# Nanobody variants against a Bacteroidaceae DUF3244 protein

The target was a DUF3244 domain-containing protein from Bacteroidaceae.

Target sequence: MKPFLLGCLFALVCINAFGEEVNIELQKKEKEAGTRSLSFAPTATHDGNALYIYYEDYLLTNLQVTVKDLSGNTVYSNVIIVSYNQPYAFALNNVESGEYMLELSYENKSLYGYFYIIKH

Starting nanobody, numbered sequentially like the target rather than by an antibody scheme: EVQLQASGGGLVQAGGSLRLSCAASGRTDNIIAMAWFRQAPGKEREFVTAIDLRVGRTSYTDSVKGRFTISRDNAKNTVYLEMNSLKPEDTAVYYCATVVQEDDDGGGDSYSKIYWGQGTQVTVSS

This is the structural model for those sequences.
């Protein structure tokens, strides 16, 4: 089972290097039986200071971006339009070091993933 | 099916302005957003700006922020791109696009699809 350690599925295992983008593993919130999507899903990374939302098709509209701490408090919320060659970037302001959850909602889909921020 | 007609391109000197328009016709009741993309010679097509027609939210690529403005008319089936302070690097074929929400044929799902208009050439001379 050696690939599991390289997956970085848990926040404490994925400590990002200074200035490098680290993938945020996104999962569907619910398994939707009979639902099929032909469009690309957005992806996300962070560099310890900012988050970057990517979309590999031409345009994704009305993308709800939410970041919560582990107590459930919202520390960032916005609704954005993202395209394949213009990733959306934002910084988390006024937050402590710790684990956070990114949530992306669009159309009838929701994705979530955890990441860790280290403030200096 | 939605059809798009873009117009308003041309030749302009650096620092000048142009206004592009894009009119949607045919089936327009499922349009949820309209956008402008551009393609310079030898480069990939790139995002310029979009407007979500349901709520009016806009987005711009960084290189055009503060210079370009997307807007729509009252009918919501025509969008404009007002381009000010034009630079030679803005030279490209500009494409209008629409994002529509469609149902699939038998799955019961809906999904977004992009439709493209013909390009209109914008040339900015130094």
């Amino acid at each position: 089972m050696k690939p599991f350690l390289l997956g970085c599925l848990f926040a404490l295992v994925c400590i990002n290097a200074f200035g490098e983008e680290v993938n945020i593993e996104l999962q569907k919130k619910e398994k939707e039986a009979g639902t099929r999507s032909l469009s690309f899903a957005p992806t996300a990374t962070h560099d310890g200071n900012a988050l970057y939302i990517y979309y590999e098709d031409y345009l994704l509209t009305n993308l709800q971006v939410t970041v919560k701490d582990l107590s459930g408090n919202t520390v960032y919320s916005n609704v954005i339009i993202v395209s394949y060659n213009q990733p959306y970037a934002f910084a988390l302001n006024n937050v402590e070091s710790g684990e956070y959850m990114l949530e992306l909602s669009y159309e009838n889909k929701s994705l979530y993933g955890y990441f860790y921020i280290i403030k200096h | 099916e939605v059809q798009l007609q873009a117009s308003g391109g041309g030749l302009v000197q650096a620092g000048g302005s142009l206004r592009l328009s894009c009119a949607a016709s045919g089936r327009t009741d499922n349009i949820i957003a309209m956008a402008w993309f551009r393609q310079a010679p030898g480069k990939e097509r790139e995002f310029v700006t979009a407007i979500d027609l349901r709520v009016g939210r806009t987005s711009y690529t960084d290189s055009v922020k503060g210079r370009f403005t997307i807007s729509r008319d009252n009918a919501k089936n025509t969008v404009y791109l007002e381009m000010n302070s034009l630079k030679p690097e803005d030279t490209a074929v500009y494409y209008c696009a629409t994002v529509v929400q469609e149902d699939d044929d038998g799955g019961g799902d809906s999904y977004s699809k992009i439709y493209w208009g013909q390009g209109t050439q914008v040339t900015v001379s130094s």

Every structure and every effect on binding described here was predicted by computation, and none was measured.

1. The first variant had leucine in place of Thr58 in the nanobody's CDR2 and glutamate in place of Gln101 in CDR3. Neither original residue kept up any contact with the target. The variant scored above the starting design and became the baseline, with both substitutions carried forward. Leu58 and Glu101 also stayed clear of the target, so the contacts did not explain the gain. An indirect effect on the nanobody's loops was possible, but this comparison could not assign it to either substitution.

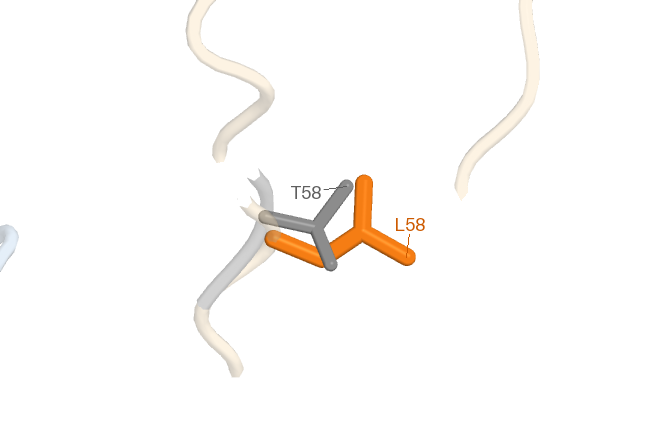
Leucine in place of Thr58, with the old side chain gray and the new one orange; target residues, blue in these close-ups, are too distant to be drawn here. These views use one predicted model apiece and draw its polar contacts as dashes; the text follows the consensus of the predictions, so the two can differ.

2. Threonine was put in place of Ser112, a CDR3 residue that hydrogen-bonded to the target's Glu107 and packed against it. The result scored far below the baseline. No reliable pose was predicted, which left no new contacts to read. Threonine keeps the hydroxyl but adds a methyl group on the beta carbon, and that branch may have crowded the approach to Glu107 or turned the hydroxyl away from it.

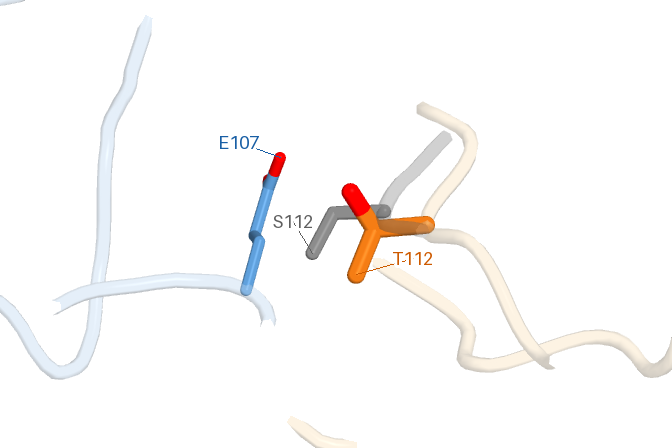
Threonine in place of Ser112, laid onto the baseline's pose beside the target's Glu107.

3. This variant carried aspartate in place of Ala50, in CDR2. The alanine's methyl group lay against the target's Leu59 and Ile81. With aspartate, the design scored far below the baseline, and the complex could not be modelled with confidence. The likely difficulty was that a larger, charged group had been put between hydrophobic side chains. A carboxylate buried there would give up its water and get no hydrogen bonds from leucine or isoleucine in return.

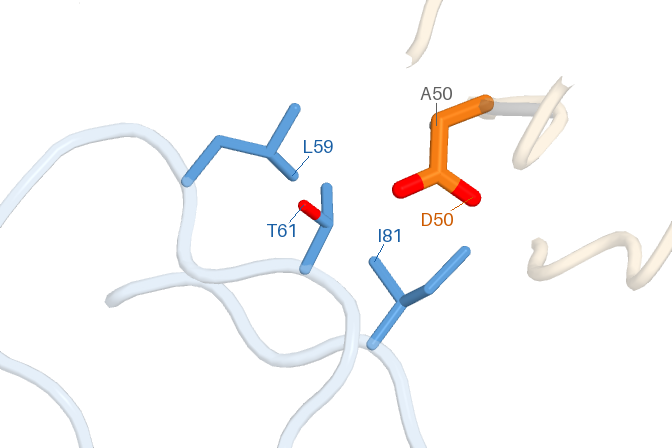
Aspartate in place of Ala50, superimposed on the baseline's pose with the target's Leu59, Thr61 and Ile81.

4. Asparagine went in place of Ser112, the hydrogen-bonding partner of the target's Glu107. It scored far below the baseline, again without a dependable binding geometry. An amide can donate a hydrogen bond to glutamate, but it is bulkier than a hydroxyl and holds its donor farther from the backbone. Taken with the threonine result, this suggested that the size and reach of the side chain mattered as much as its polarity.

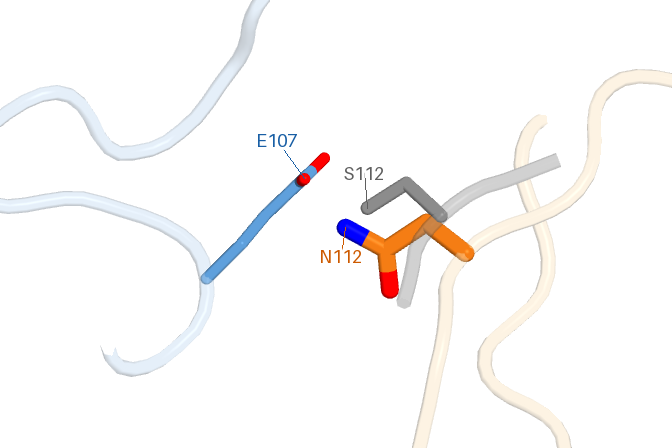
Asparagine in place of Ser112, shown on the baseline's pose next to the target's Glu107.

5. Lysine was then tried in place of Ser112, exchanging the short hydroxyl contact with the target's Glu107 for a long, positively charged side chain. This variant scored far below the baseline and had no well-defined pose. A salt bridge might have looked plausible on paper, but a backbone close enough for serine to reach the glutamate was probably too close for lysine to fit. All three replacements were larger than serine, so tight space was the simplest common explanation.

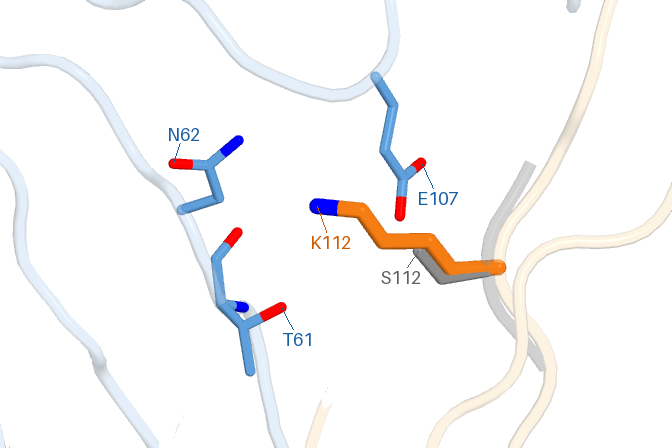
Lysine in place of Ser112, overlaid on the baseline's pose with the target's Thr61, Asn62 and Glu107.

6. Two substitutions came together: leucine in place of Arg54 in CDR2 and threonine in place of Ile114 in CDR3. Arg54 only brushed the target's Asn62, and Ile114 made similarly light contact with the target's Tyr58. The pair scored far below the baseline, and the nanobody's placement became uncertain. Such faint contacts did little to account for so large a loss. Removing a charge from CDR2 or hydrophobic bulk from CDR3 could have disturbed either loop, and the two effects could not be separated.

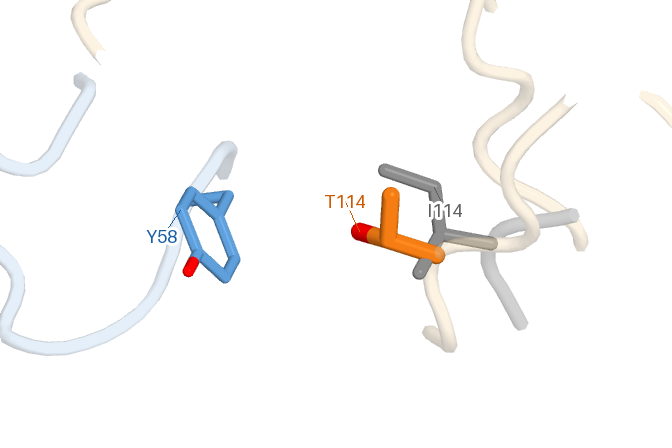
Threonine in place of Ile114, with the target's Tyr58.

7. In CDR1, serine was introduced in place of Ile32, which grazed the target's Thr61. The variant scored below the baseline, though by less than the preceding losses. It gave no trustworthy pose. Since the direct contact had been marginal, the isoleucine may have served mainly to support the nanobody's own loops, a packing role that a small polar residue would fill poorly.

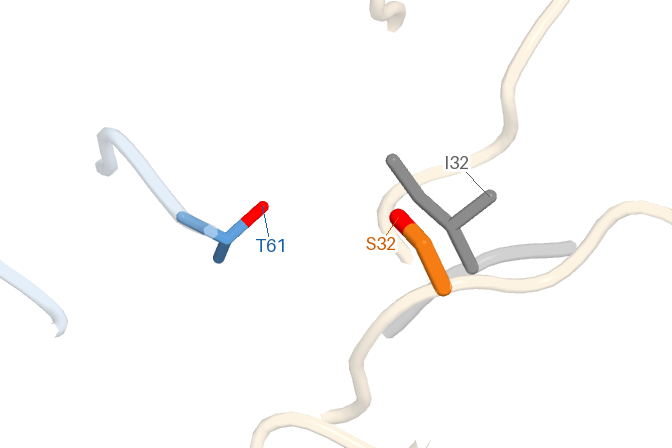
Serine in place of Ile32, near the target's Thr61.

8. The next variant combined leucine in place of Ala50 with tryptophan in place of Arg57, both in CDR2. Ala50 sat against the target's Leu59 and Ile81. Arg57 hydrogen-bonded to the backbone of the target's Val79, a strand residue, and lay along Val79, Ile80 and Ile81. Together the substitutions scored far below the baseline, with no convincing model of the complex. Both new side chains were hydrophobic, like this patch of the target, but they may have been too bulky for it. Leucine needs much more room than alanine, and tryptophan's rigid rings cannot bend along a surface as arginine can. Either could have been responsible.

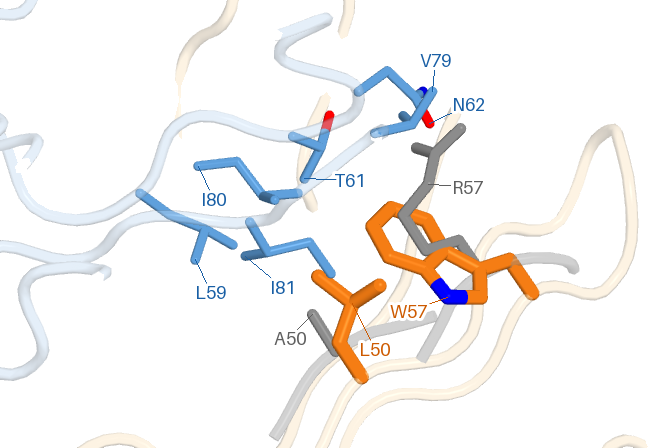
Tryptophan in place of Arg57 and leucine in place of Ala50, with the target's Leu59, Thr61, Asn62, Val79, Ile80 and Ile81.

9. Isoleucine was put in place of Ser110, a CDR3 residue that hydrogen-bonded to the target's Asn108. This design scored above the baseline and replaced it, so Ile110 was carried forward alongside Leu58 and Glu101. The isoleucine packed against Asn108 where the serine had made its hydrogen bond. Elsewhere, a salt bridge between the nanobody's Asp104 and the target's Arg36 disappeared. Exposed polar interactions compete with water and often contribute little, so the new packing may have been worth more than both. The branched side chain may also have steadied the loop.

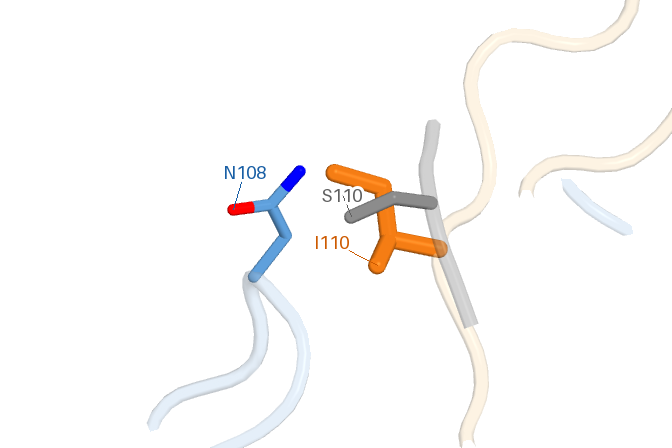
Isoleucine in place of Ser110, beside the target's Asn108.

10. Threonine in place of Leu58 restored the starting residue at a CDR2 position that had no persistent contact with the target. The reversion scored far below the baseline and lost the well-defined pose. Because Glu101 and Ile110 were still present, it showed that Leu58 itself mattered in this background. Contacts with the target offered no reason. Leucine may have packed better within the nanobody and so helped to position its neighbors Arg57 and Ser59, which faced the target.

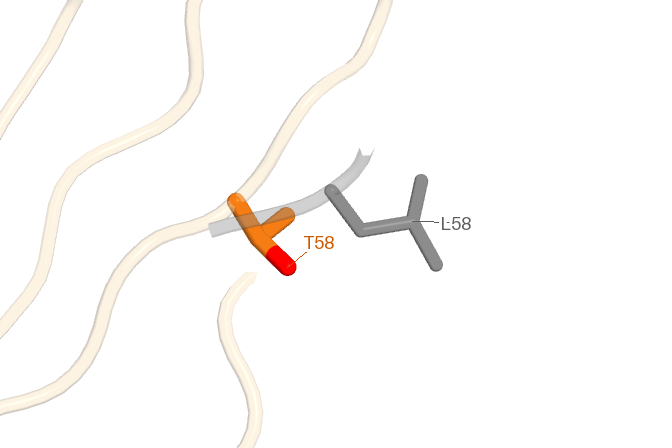
Threonine in place of Leu58, with no target residue near enough to be drawn.

11. This variant had glutamate in place of Ala33 in CDR1 and lysine in place of Tyr111 in CDR3. Ala33 rested against the target's Thr61, while Tyr111 made only glancing contact with the target's Glu107. The combination scored far below the baseline, and no secure pose emerged. Glutamate may have been too large and too charged for the alanine's close contact, or the loss of the tyrosine ring may have loosened CDR3. Any attraction between the lysine and Glu107 was insufficient to rescue the pair, and neither substitution could be blamed alone.

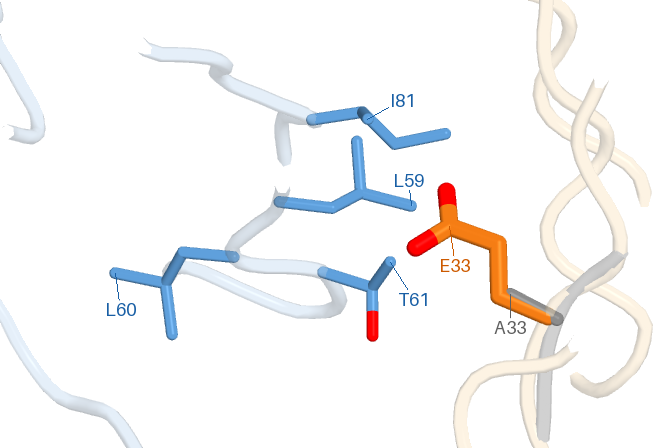
Glutamate in place of Ala33, laid onto the baseline's pose with the target's Leu59, Leu60, Thr61 and Ile81.

12. Threonine in place of Leu58 was paired with serine in place of Ile110. Leu58 stood clear of the target, and Ile110 packed against the target's Asn108. This double reversion scored far below the baseline and could not be docked with confidence. It left Glu101 as the only difference from the starting nanobody, so that residue could not sustain the gains on its own. Reverting position 58 alone had already caused a large loss, so the result added little about position 110.

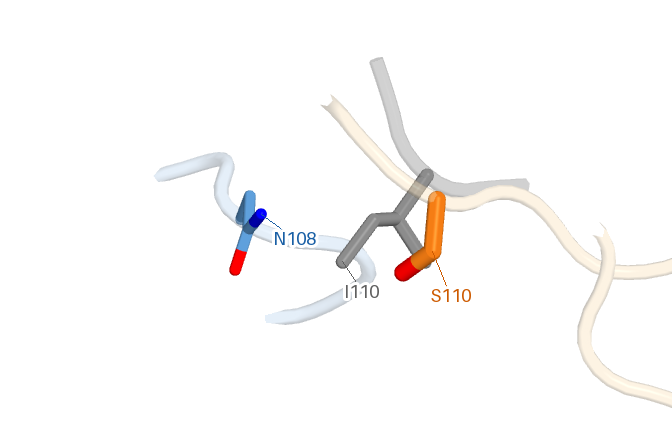
Serine in place of Ile110, superimposed on the baseline's pose next to the target's Asn108.

13. Lysine was tried in place of Arg57, which packed against the target's Val79 and hydrogen-bonded to its backbone. Although the positive charge was kept, the variant scored far below the baseline. Its pose was unresolved. Charge alone evidently did not account for the arginine's fit. Lysine may have retained the cost of holding a long, flexible, charged side chain beside a hydrophobic patch, without reproducing the contacts of the flat guanidinium group.

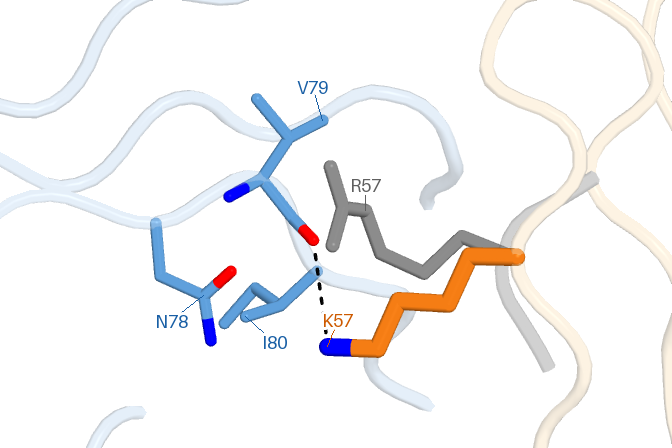
Lysine in place of Arg57, with the target's Asn78, Val79 and Ile80.

14. Asparagine went in place of Asp52, a CDR2 residue in slight contact with the target's Asn62 and Ile81. The design scored far below the baseline, with no reliable arrangement of the two chains. The side chains are almost the same size, which pointed to charge or hydrogen bonding. Asparagine replaces one accepting oxygen with a donor group, and this may have upset interactions within CDR2 or its approach to Asn62. The light contacts in the baseline could not settle the matter.

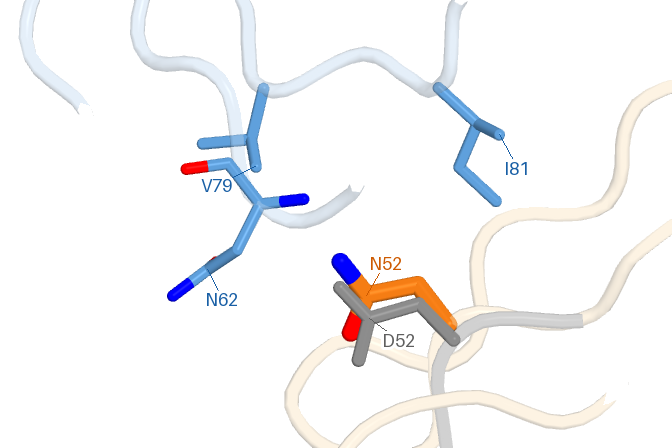
Asparagine in place of Asp52, with the target's Asn62, Val79 and Ile81.

15. In CDR3, tyrosine was introduced in place of Asp109, which in this baseline just reached the target's Thr35. The substitution scored far below the baseline and left the binding mode uncertain. In the starting design, Asp109 had packed against Thr35 and hydrogen-bonded to the backbone of the target's Arg36. A short carboxylate thus seemed suited to this target loop, whereas a large aromatic ring may have crowded it or changed the shape of CDR3.

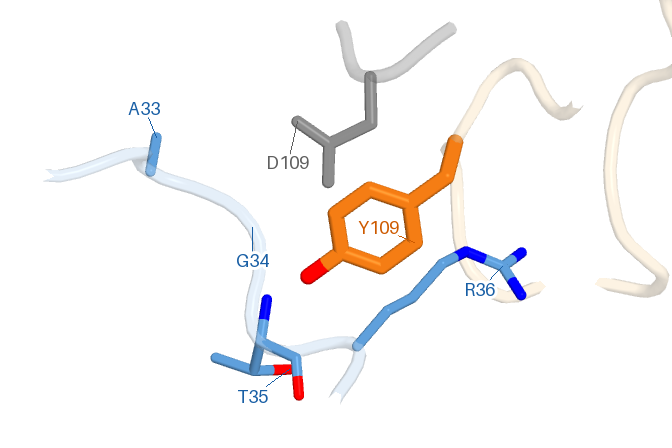
Tyrosine in place of Asp109, overlaid on the baseline's pose with the target's Ala33, Gly34, Thr35 and Arg36.

16. Serine was put in place of Asp105, a CDR3 residue with no lasting contact with the target. The variant scored about level with the baseline, and the substitution was not carried forward. Ser105 stayed away from the target too. The position probably faced solvent, where either small polar side chain would do, and its negative charge appeared dispensable.

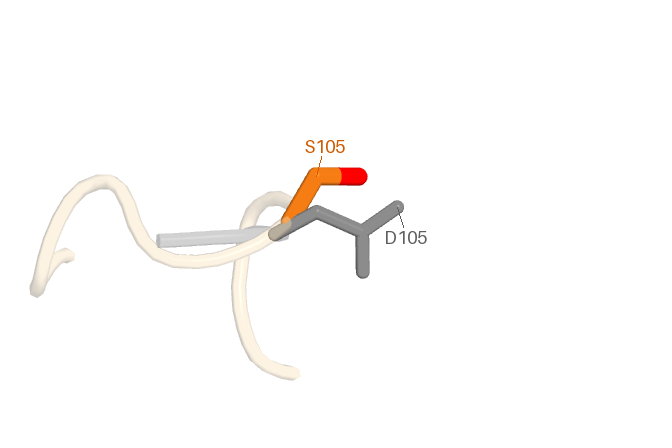
Serine in place of Asp105, with no target residue close enough to appear.

17. Leucine in place of Asp109 put a hydrophobic side chain where the aspartate had lightly met the target's Thr35. It scored far below the baseline, and the prediction found no dependable pose. Leucine is smaller than tyrosine, so the aromatic ring was unlikely to be the whole explanation at this position. Both replacements removed the carboxylate and added nonpolar bulk, which suggested a need for a compact, polar hydrogen-bond acceptor.

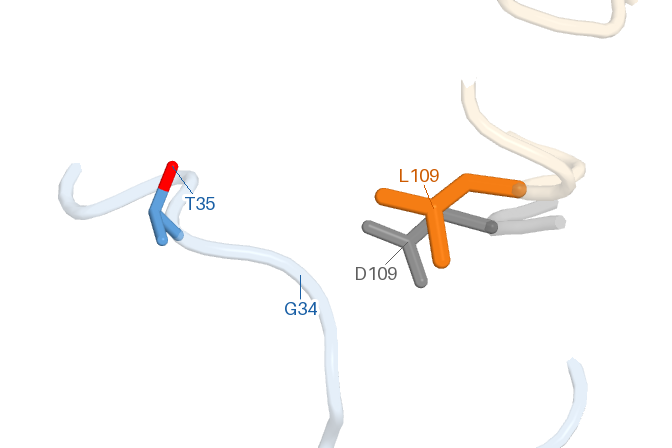
Leucine in place of Asp109, shown on the baseline's pose with the target's Gly34 and Thr35.

18. Valine was put in place of Arg57, the CDR2 residue that lay against the target's Val79 and hydrogen-bonded to its backbone. This variant scored far above the baseline and became the new one. Val57 gave up the hydrogen bond and packed against the target's Ile81 instead. Other contacts shifted as well: the nanobody's Phe37 gained packing against the target's Leu59, Glu44 came against the target's Tyr84, and Asp52 formed a hydrogen bond to the target's Asn62. The nanobody's Val99 lost its contact with Leu59. A compact hydrophobic side chain probably matched Ile81 well and let the nanobody settle more favorably across the site. That would also fit the poor result with lysine, which remained long and charged.

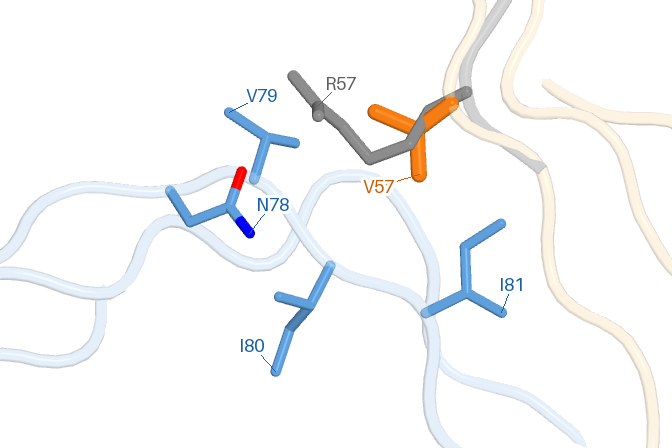
Valine in place of Arg57, with the target's Asn78, Val79, Ile80 and Ile81.

That variant was the best design of the run. It carried Val57, Leu58, Glu101 and Ile110, scored far above the starting nanobody, and had a confidently predicted interface.

Final sequence: EVQLQASGGGLVQAGGSLRLSCAASGRTDNIIAMAWFRQAPGKEREFVTAIDLRVGVLSYTDSVKGRFTISRDNAKNTVYLEMNSLKPEDTAVYYCATVVEEDDDGGGDIYSKIYWGQGTQVTVSS

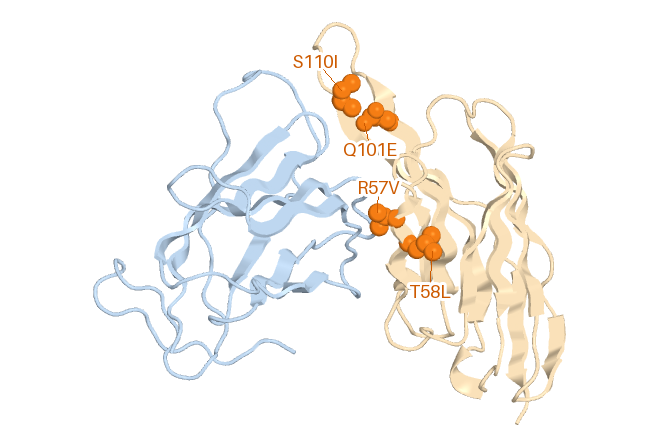
The whole final complex, with the target pale blue, the nanobody pale orange and the side chains that differ from the start as orange spheres.

Against this target, the predictions favored close packing on a mostly loop-built surface, with compact hydrophobic side chains around the target's Ile81. The nanobody's Ala50 and Val57 met that residue, together with Asp52 and Ser59, while Val55 covered the target's Val79 and Ala33 rested on the target's Thr61. Larger side chains lined the target's Tyr58 and Leu59: the nanobody's Phe37, Arg45 and Trp116 packed on the tyrosine, and Phe37, Phe47 and Ile114 on the leucine. The framework also met the target's loop from Ser83 to Gln86, with backbone hydrogen bonds from Arg45 and Phe47 and hydrogen bonds from the nanobody's Thr61 and Asp62. These framework positions were never varied, so their importance rested on the modelled contacts alone.

At the polar contacts, the predictions favored short side chains: Ser112 against the target's Glu107, Asp52 against its Asn62, and Asp109 against its Thr35. They also preferred isoleucine to serine at nanobody position 110, against the target's Asn108, and leucine to threonine at position 58, despite its lack of target contact. The changes they disfavored were larger side chains at 112, an acid at 50, lysine at 57, loss of the carboxylate at 52 or 109, and serine at 32. Even conservative substitutions were costly at several of these positions, and a light contact with the target was no assurance that a residue could be replaced.